Binding a helical surface of a bacterial hydrogenase subunit

The target is a bacterial protein containing an F420-non-reducing hydrogenase iron-sulfur subunit D domain.

Target sequence: MNEKNFTPKIITFCCNHSAYEAADMAGRLNLSYPEGINIIRVPCSGKVDIYHILKAFEKGADGVLVLACYEDNCKYLHGNIRAGKRVKYIKGLLEELGIEKERVEIHNLASNTGFRFVNLVKKMNDKVMELGPLKSIQ

Starting design, an 81-residue minibinder: DSFFRRMSARIYAAYALNAPPERKARVERRILREARGRRPSEVRRHFRSTIAYYRRSGDPEIAAAFERVLRRFEREGRFNQ

Folding the sequences together gives this model.
């Protein structure tokens, strides 16, 4: 038994037109995923601001996951590319502070991929479990 | 994302995530270095607005960090005149 009270809190921003539909599909397929996954529906991944990601960590998230449309399916022209640049910036900022850059990730997801949604959130949960709670890192 | 937005995000993150003092200092030094390429009046206006915001929101540590950087920026500007 590891740190038996550690359940990673992972704020998962889901694009309304892709990842949120995939999450909904996972629910319809009765697939389970880690209990600390908190889904936030956004109109587009391009609306996920640097401050939204940082506020998630401040409020106790151990990880942040941004699930975006593929480039050719993005409703808000190039929104997923902007989200990718922001995540890259955040990774650099976290490293500057001595925090593991893997605590924030971005992945593309199509609406009809419920199994991929579950796999991505499980993979992220496993990574954050390896890293440990953000608060206990000094 | 603009310079001021990035500058504010770095200081916010360092204090909101309780980074070690050495890391906080490194962030502050980077911001001072980057601010040299800006008009002092723009930097002052942004910092004053940001300080007021964080004081109102109940984040005195973050407000104090911005205040320290501004005081140092103004001190260095005086010596460069």
């Amino acid at each position: 038994m590891n740190e038996k009270n550690f359940t990673p809190k992972i704020i998962t921003f889901c694009c309304n037109h892709s990842a949120y539909e995939a999450a909904d599909m996972a629910g319809r397929l009765n697939l389970s995923y880690p209990e600390g996954i908190n889904i936030i529906r956004v109109p587009c991944s391009g609306k996920v601001d640097i401050y939204h990601i940082l506020k998630a960590f401040e409020k106790g998230a151990d990880g942040v996951l941004v699930l975006a449309c593929y480039e050719d399916n993005c409703k808000y022209l190039h929104g997923n590319i902007r989200a990718g640049k922001r995540v890259k910036y955040i990774k650099g900022l976290l490293e500057e502070l001595g925090i593991e850059k893997e605590r924030v990730e971005i992945h593309n997801l199509a609406s009809n991929t419920g199994f991929r949604f579950v796999n991505l959130v499980k993979k992220m949960n496993d990574k954050v479990m390896e890293l440990g709670p953000l608060k206990s890192i000094q | 994302d603009s310079f001021f937005r990035r500058m504010s995000a770095r200081i916010y993150a360092a204090y909101a995530l309780n980074a070690p003092p050495e890391r906080k200092a490194r962030v502050e030094r980077r911001i001072l270095r980057e601010a040299r390429g800006r008009r002092p009046s723009e930097v002052r206006r942004h910092f004053r607005s940001t300080i007021a915001y964080y004081r109102r929101s109940g984040d005195p540590e973050i407000a104090a960090a911005f205040e320290r950087v501004l005081r140092r920026f103004e001190r260095e500007g005086r010596f460069n005149q």

The structures and binding effects described here come from computer modelling and are plausible estimates, not measurements.

The binder lays its first helix across a mostly helical target surface. Its R5 forms a salt bridge with target D49 and, with A9 and Y12, lies against target Y51. Binder R6 and R10 meet target Y89, while A13, L17 and A19 cover a hydrophobic patch of target L54, F57, L93, L97 and I99. Acidic groups flank this patch: target E58 is hydrogen-bonded to binder Y12, and target E96 pairs with binder R10 and R30. Each step makes one or more swaps in the template, the best design so far, and is judged against it.

1. The swap is A to L at position 13, and predicted affinity falls sharply. In helix 1, the alanine rests on target L54 and L93. Leucine keeps both and adds target L97, but binder L17 loses target E58. The chemistry suits the patch, so size is the likely problem: a larger side chain may prop the helix out of place.

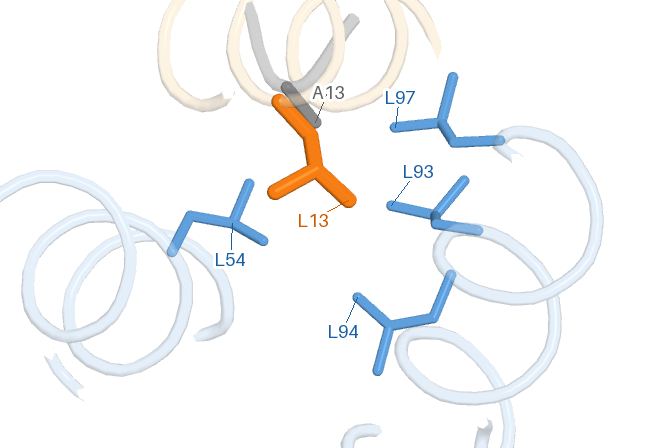
A to L at position 13 beside target L54, L93, L94 and L97, with the old side chain gray, the new one orange and the target's residues blue. These views use one predicted model apiece and draw its polar contacts as dashes; a bond that most other predictions lack is treated as absent in the text.

2. With R to V at position 5 and Y to K at position 12, predicted affinity drops steeply. Valine gives up the salt bridge to target D49 and the packing on target Y51. Lysine still lies along target Y51 and L54 and replaces the hydrogen bond to E58 with a salt bridge. That new charge pair does not rescue the design, though neither swap can be blamed separately.

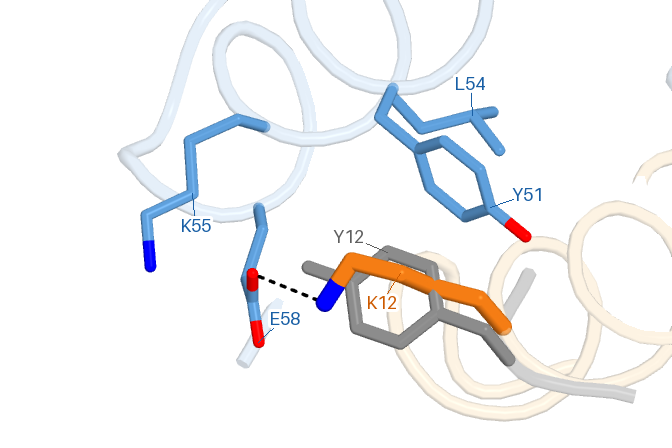
Y to K at position 12, with target Y51, L54, K55 and E58.

3. Changing R to N at position 6 leaves predicted affinity about level. Asparagine lies against target Y89, as arginine does, and adds a backbone hydrogen bond to it. Positive charge appears dispensable here. The template is kept.

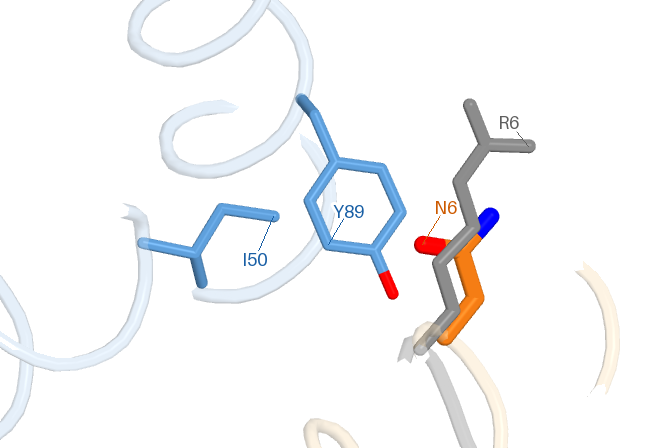
R to N at position 6, with target I50 and Y89.

4. This step combines Y to E at position 12 with R to I at position 23, and predicted affinity falls a long way. The variant has no reliable modelled placement. Glutamate would put negative charge near target E58, and isoleucine cannot copy the hydrogen bond from arginine's side chain to the backbone of target E96. Either could be responsible.

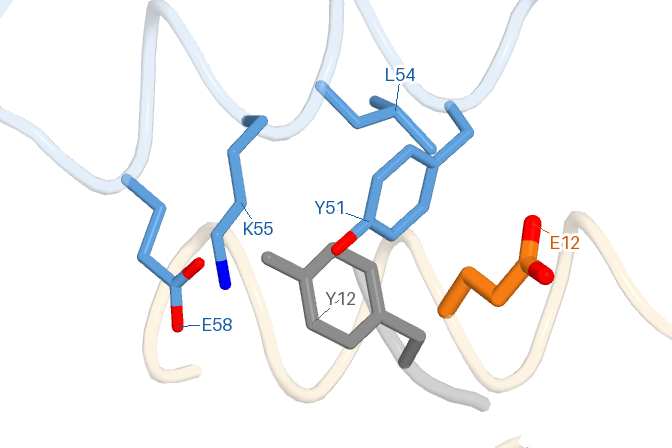
Y to E at position 12, with target Y51, L54, K55 and E58.

5. Pairing A to L at position 13 with A to Q at position 14 lowers predicted affinity greatly. How this variant sits is uncertain. The original A14 only grazes target L97, and since the leucine alone is costly in step 1, little can be learned about the glutamine.

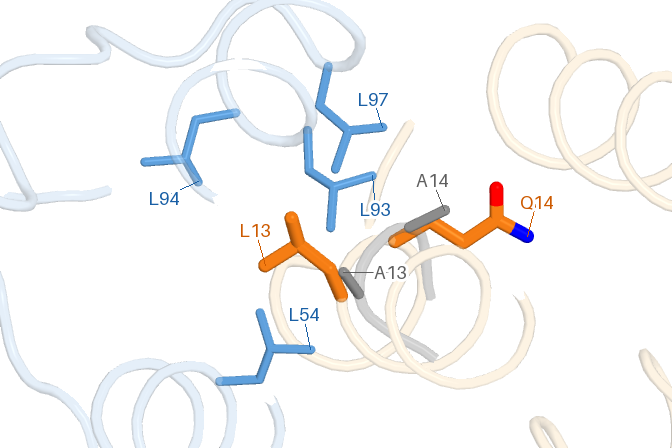
A to L at position 13 and A to Q at position 14, with target L54, L93, L94 and L97.

6. The swaps are R to Q at position 5 and A to V at position 14. Predicted affinity falls heavily. Neutral glutamine loses the bridge to target D49 and hardly reaches Y51, while valine, like alanine, just brushes target L97. Binder L17 and A19 also slip off target I99 and L97. As in step 2, the loss of R5 is a suspect, but it is not tested alone.

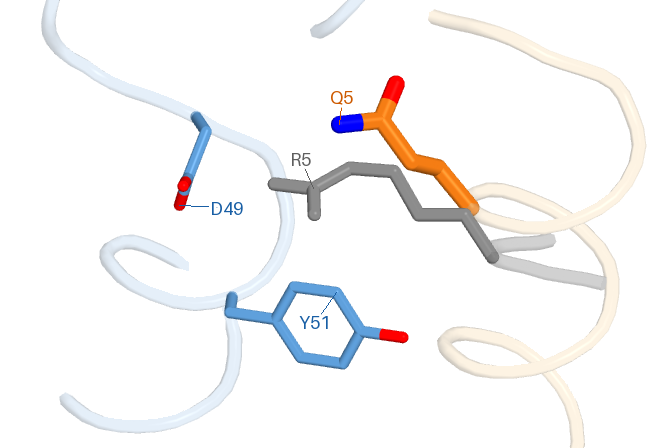
R to Q at position 5, with target D49 and Y51.

7. In helix 2, R to T at position 23 and V to Y at position 27 bring a fall in predicted affinity. Tyrosine keeps valine's contact with target E96, hydrogen-bonds to it and reaches L97. The short threonine, however, loses arginine's bond to the target backbone and scarcely meets L97, which binder A19 also leaves. The gains apparently do not cover the losses.

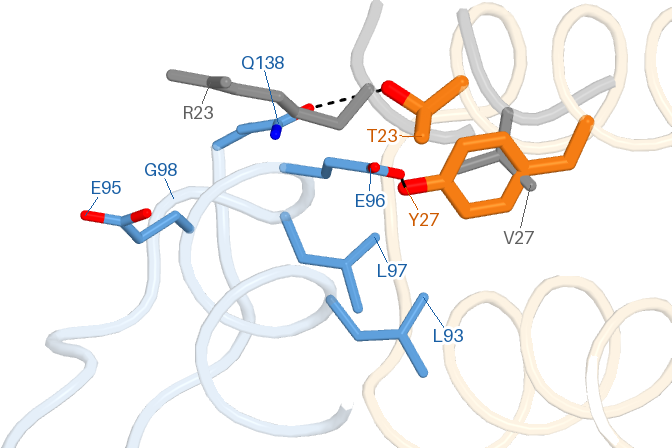
R to T at position 23 and V to Y at position 27, with target residues including E96 and L97.

8. When A to P at position 16 accompanies V to A at position 27, predicted affinity plunges. No trustworthy arrangement of the complex emerges. Proline lacks the amide hydrogen a helix needs and may distort helix 1 where it meets target E58, while alanine offers target E96 less surface than valine. Their effects cannot be separated.

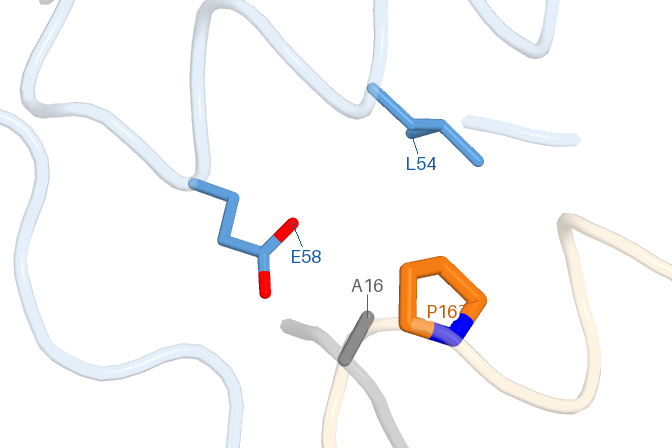
A to P at position 16, with target L54 and E58.

9. The swap is R to Y at position 6, and predicted affinity rises. Tyrosine keeps the packing on target Y89, adds a backbone hydrogen bond to it and extends to target I50. Asparagine makes such a bond in step 3 without benefit, so the gain probably comes from the aromatic ring covering more hydrophobic surface. This design becomes the template.

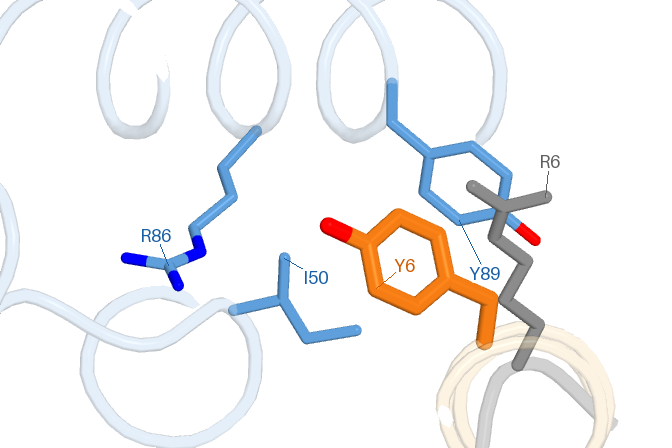
R to Y at position 6, with target I50, R86 and Y89.

10. Swapping Y to V at position 54, in helix 3, cuts predicted affinity severely. The tyrosine only skims target Y51, and valine makes no lasting contact. Yet binder R5 and A9 lose their backbone hydrogen bonds to Y51, and binder D59 comes near target K55 and E58. The large ring may help hold the binder's helices in register, an indirect role that its own target contact would not reveal.

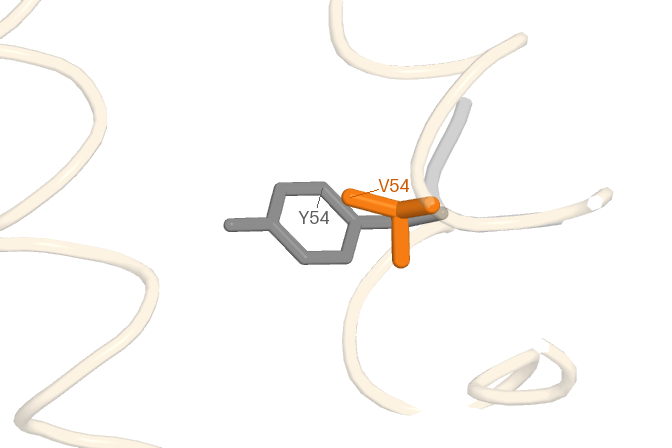
Y to V at position 54, with the old binder laid onto the new pose and no target residue near enough to draw.

11. With R to E at position 26, predicted affinity declines. This helix 2 arginine lies at the fringe of target E96, and glutamate has no stable target contact. Binder V27 also loses E96, and binder R10 loses its hydrogen bond to target Y89. Reversing a charge beside an acidic group plausibly pushes this edge away.

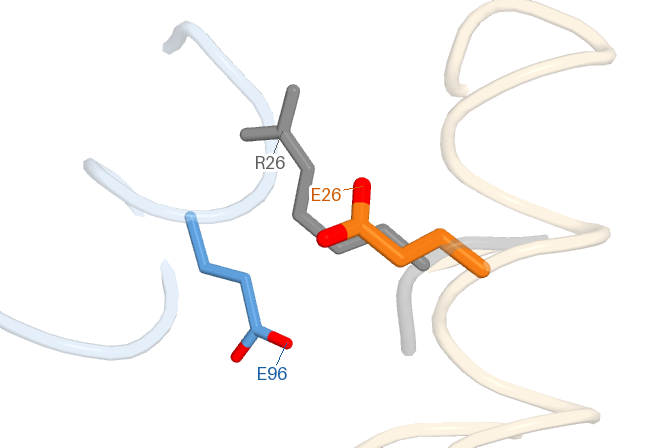
R to E at position 26, with target E96.

12. Together, A to D at position 9 and Y to F at position 12 send predicted affinity far down. Aspartate leaves target Y51 and hydrogen-bonds to Y89 instead. Phenylalanine keeps the packing on target Y51 and L54 but lacks the hydroxyl that bonds to E58. Binder Y6 also loses target I50, suggesting that the helix has shifted, through either swap or both.

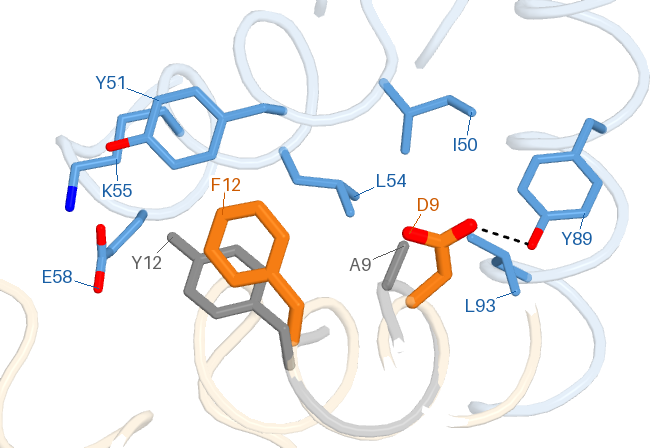
A to D at position 9 and Y to F at position 12, with target residues including Y51, L54, E58 and Y89.

13. The swap L to K at position 17 causes a large fall in predicted affinity. Leucine nestles against target F57, E58 and I99, whereas the lysine variant cannot be placed with confidence. Despite the nearby glutamate, burying a charge against these nonpolar side chains is probably too costly.

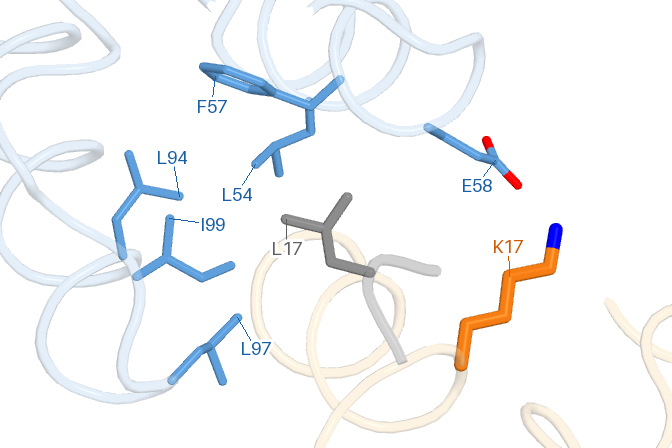
L to K at position 17, laid onto the earlier design's pose, with target residues including F57, E58 and I99.

14. This step makes R to M at position 10 and A to V at position 16, and predicted affinity is much reduced. Arginine lies along target Y89 and L93, hydrogen-bonds to Y89 and pairs with E96. Methionine touches L93 and E96 but makes neither polar link. Valine meets target E58 as alanine does. The lost links are the more visible cause, although valine's poorer fit in helices may contribute.

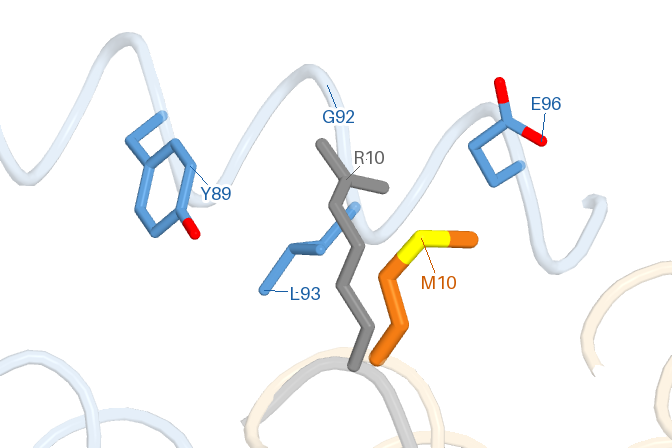
R to M at position 10, with target Y89, G92, L93 and E96.

15. With M to L at position 7 and D to R at position 59, predicted affinity climbs. Both residues at position 7 only brush target Y89. In the loop, aspartate has no persistent target contact, while arginine forms a salt bridge with target E58. Charge complementarity is the likelier explanation, but the swaps are not tested apart. Both enter the template.

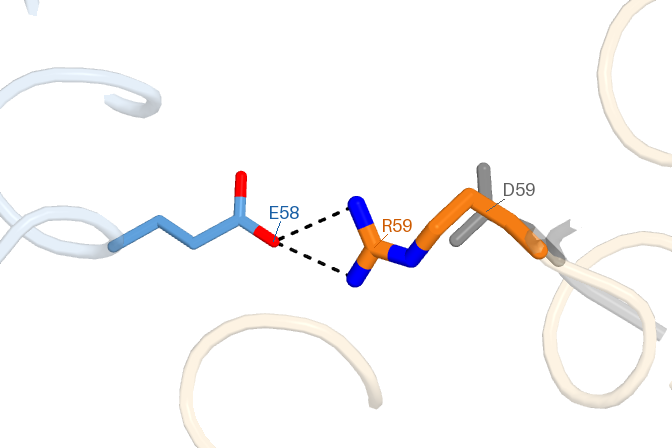
D to R at position 59, with target E58.

16. The swaps A to Y at position 14 and V to H at position 27 make predicted affinity fall sharply. Tyrosine reaches much further than alanine, lying on target L93 and L97 and hydrogen-bonding to E96, while histidine largely gives up valine's contact with E96. Further back along helix 1, binder R5 and A9 lose bonds to target Y51. Added bulk may tilt the helix, though the histidine could share the blame.

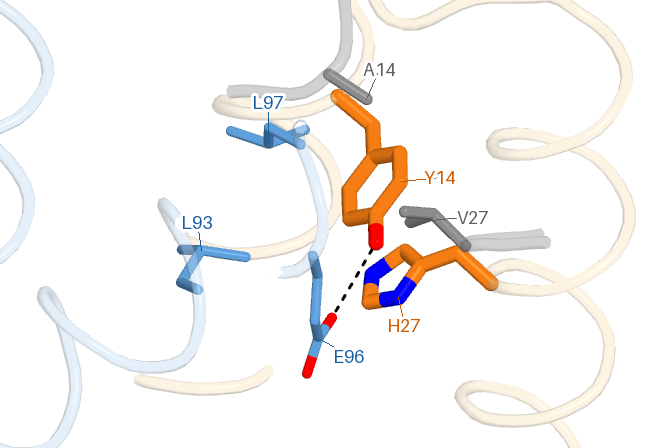
A to Y at position 14 and V to H at position 27, with target L93, E96 and L97.

17. Changing A to W at position 9 lowers predicted affinity drastically. Tryptophan keeps contact with target Y51 and adds I50, but alanine's backbone hydrogen bond to Y51 disappears. Binder R5 lets go of Y51 too, and R10 loses its bond to target Y89. The helix seems to need a small residue here to approach closely.

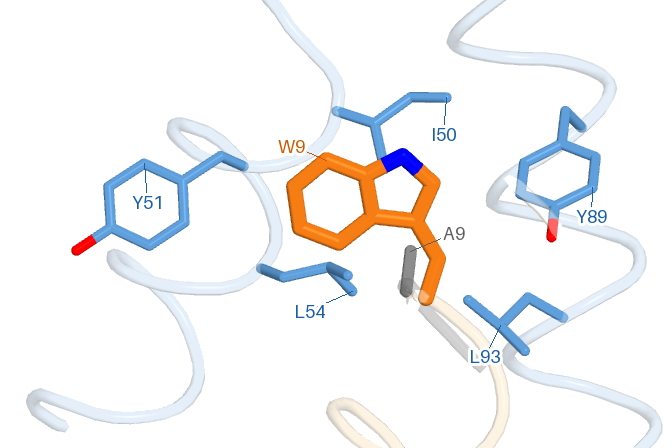
A to W at position 9, with target I50, Y51, L54, Y89 and L93.

18. The swap is A to Q at position 19, and predicted affinity falls. Both versions of this loop residue lie against target L97. With glutamine, binder R23 moves its hydrogen bond from the backbone of target E96 to that of L97, and binder L17 and V27 lose target E58 and E96. The longer polar side chain probably disturbs the fit around the loop.

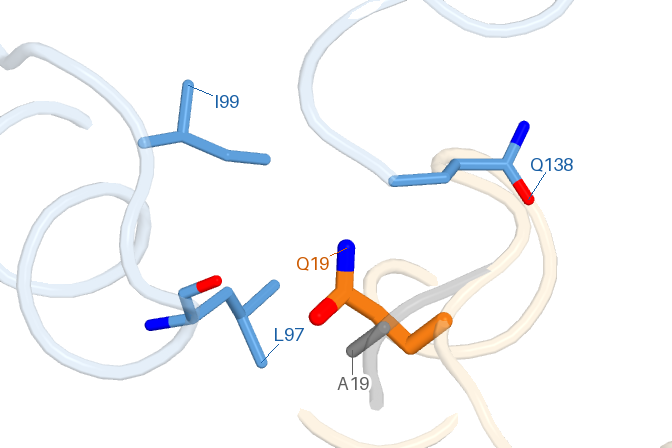
A to Q at position 19, with target L97, I99 and Q138.

The best design is the template from step 15, carrying Y6, L7 and R59. Its predicted affinity is far above that of the start, and its interface is modelled with confidence.

Final design: DSFFRYLSARIYAAYALNAPPERKARVERRILREARGRRPSEVRRHFRSTIAYYRRSGRPEIAAAFERVLRRFEREGRFNQ

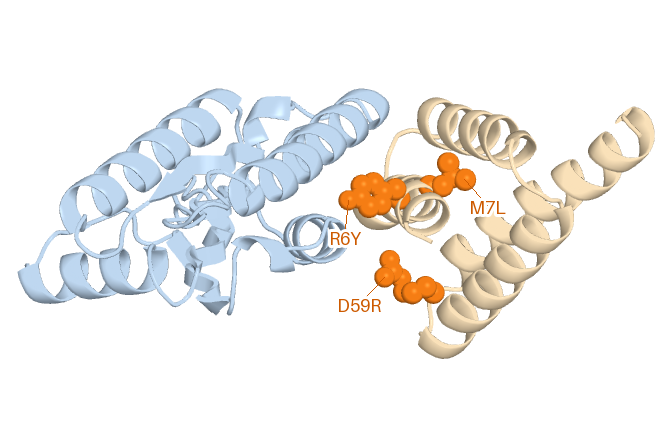
The whole final complex, with the target pale blue, the binder pale orange and the side chains that differ from the start as orange spheres.

The predictions favor a first helix that lies close to the target, with alanine at binder positions 9 and 13, an aromatic ring at 6 against target I50 and Y89, and leucine at 17 against target F57 and I99. They also favor a small residue at loop position 19 and keeping the supporting tyrosine at binder position 54.

Around this core, they favor positive charges and hydrogen-bond donors facing the target's acidic groups: binder R5 for D49, Y12 and R59 for E58, and R10, R23 and R26 around E96, where R30 also pairs. R30 is never varied, and of the others only R26 is changed alone, so these assignments are less certain. The changes to avoid are bulk beneath helix 1, a charge in the hydrophobic patch and an acidic side chain near target E96. Extra contacts at one position are a poor bargain in these predictions when they displace those of its neighbors.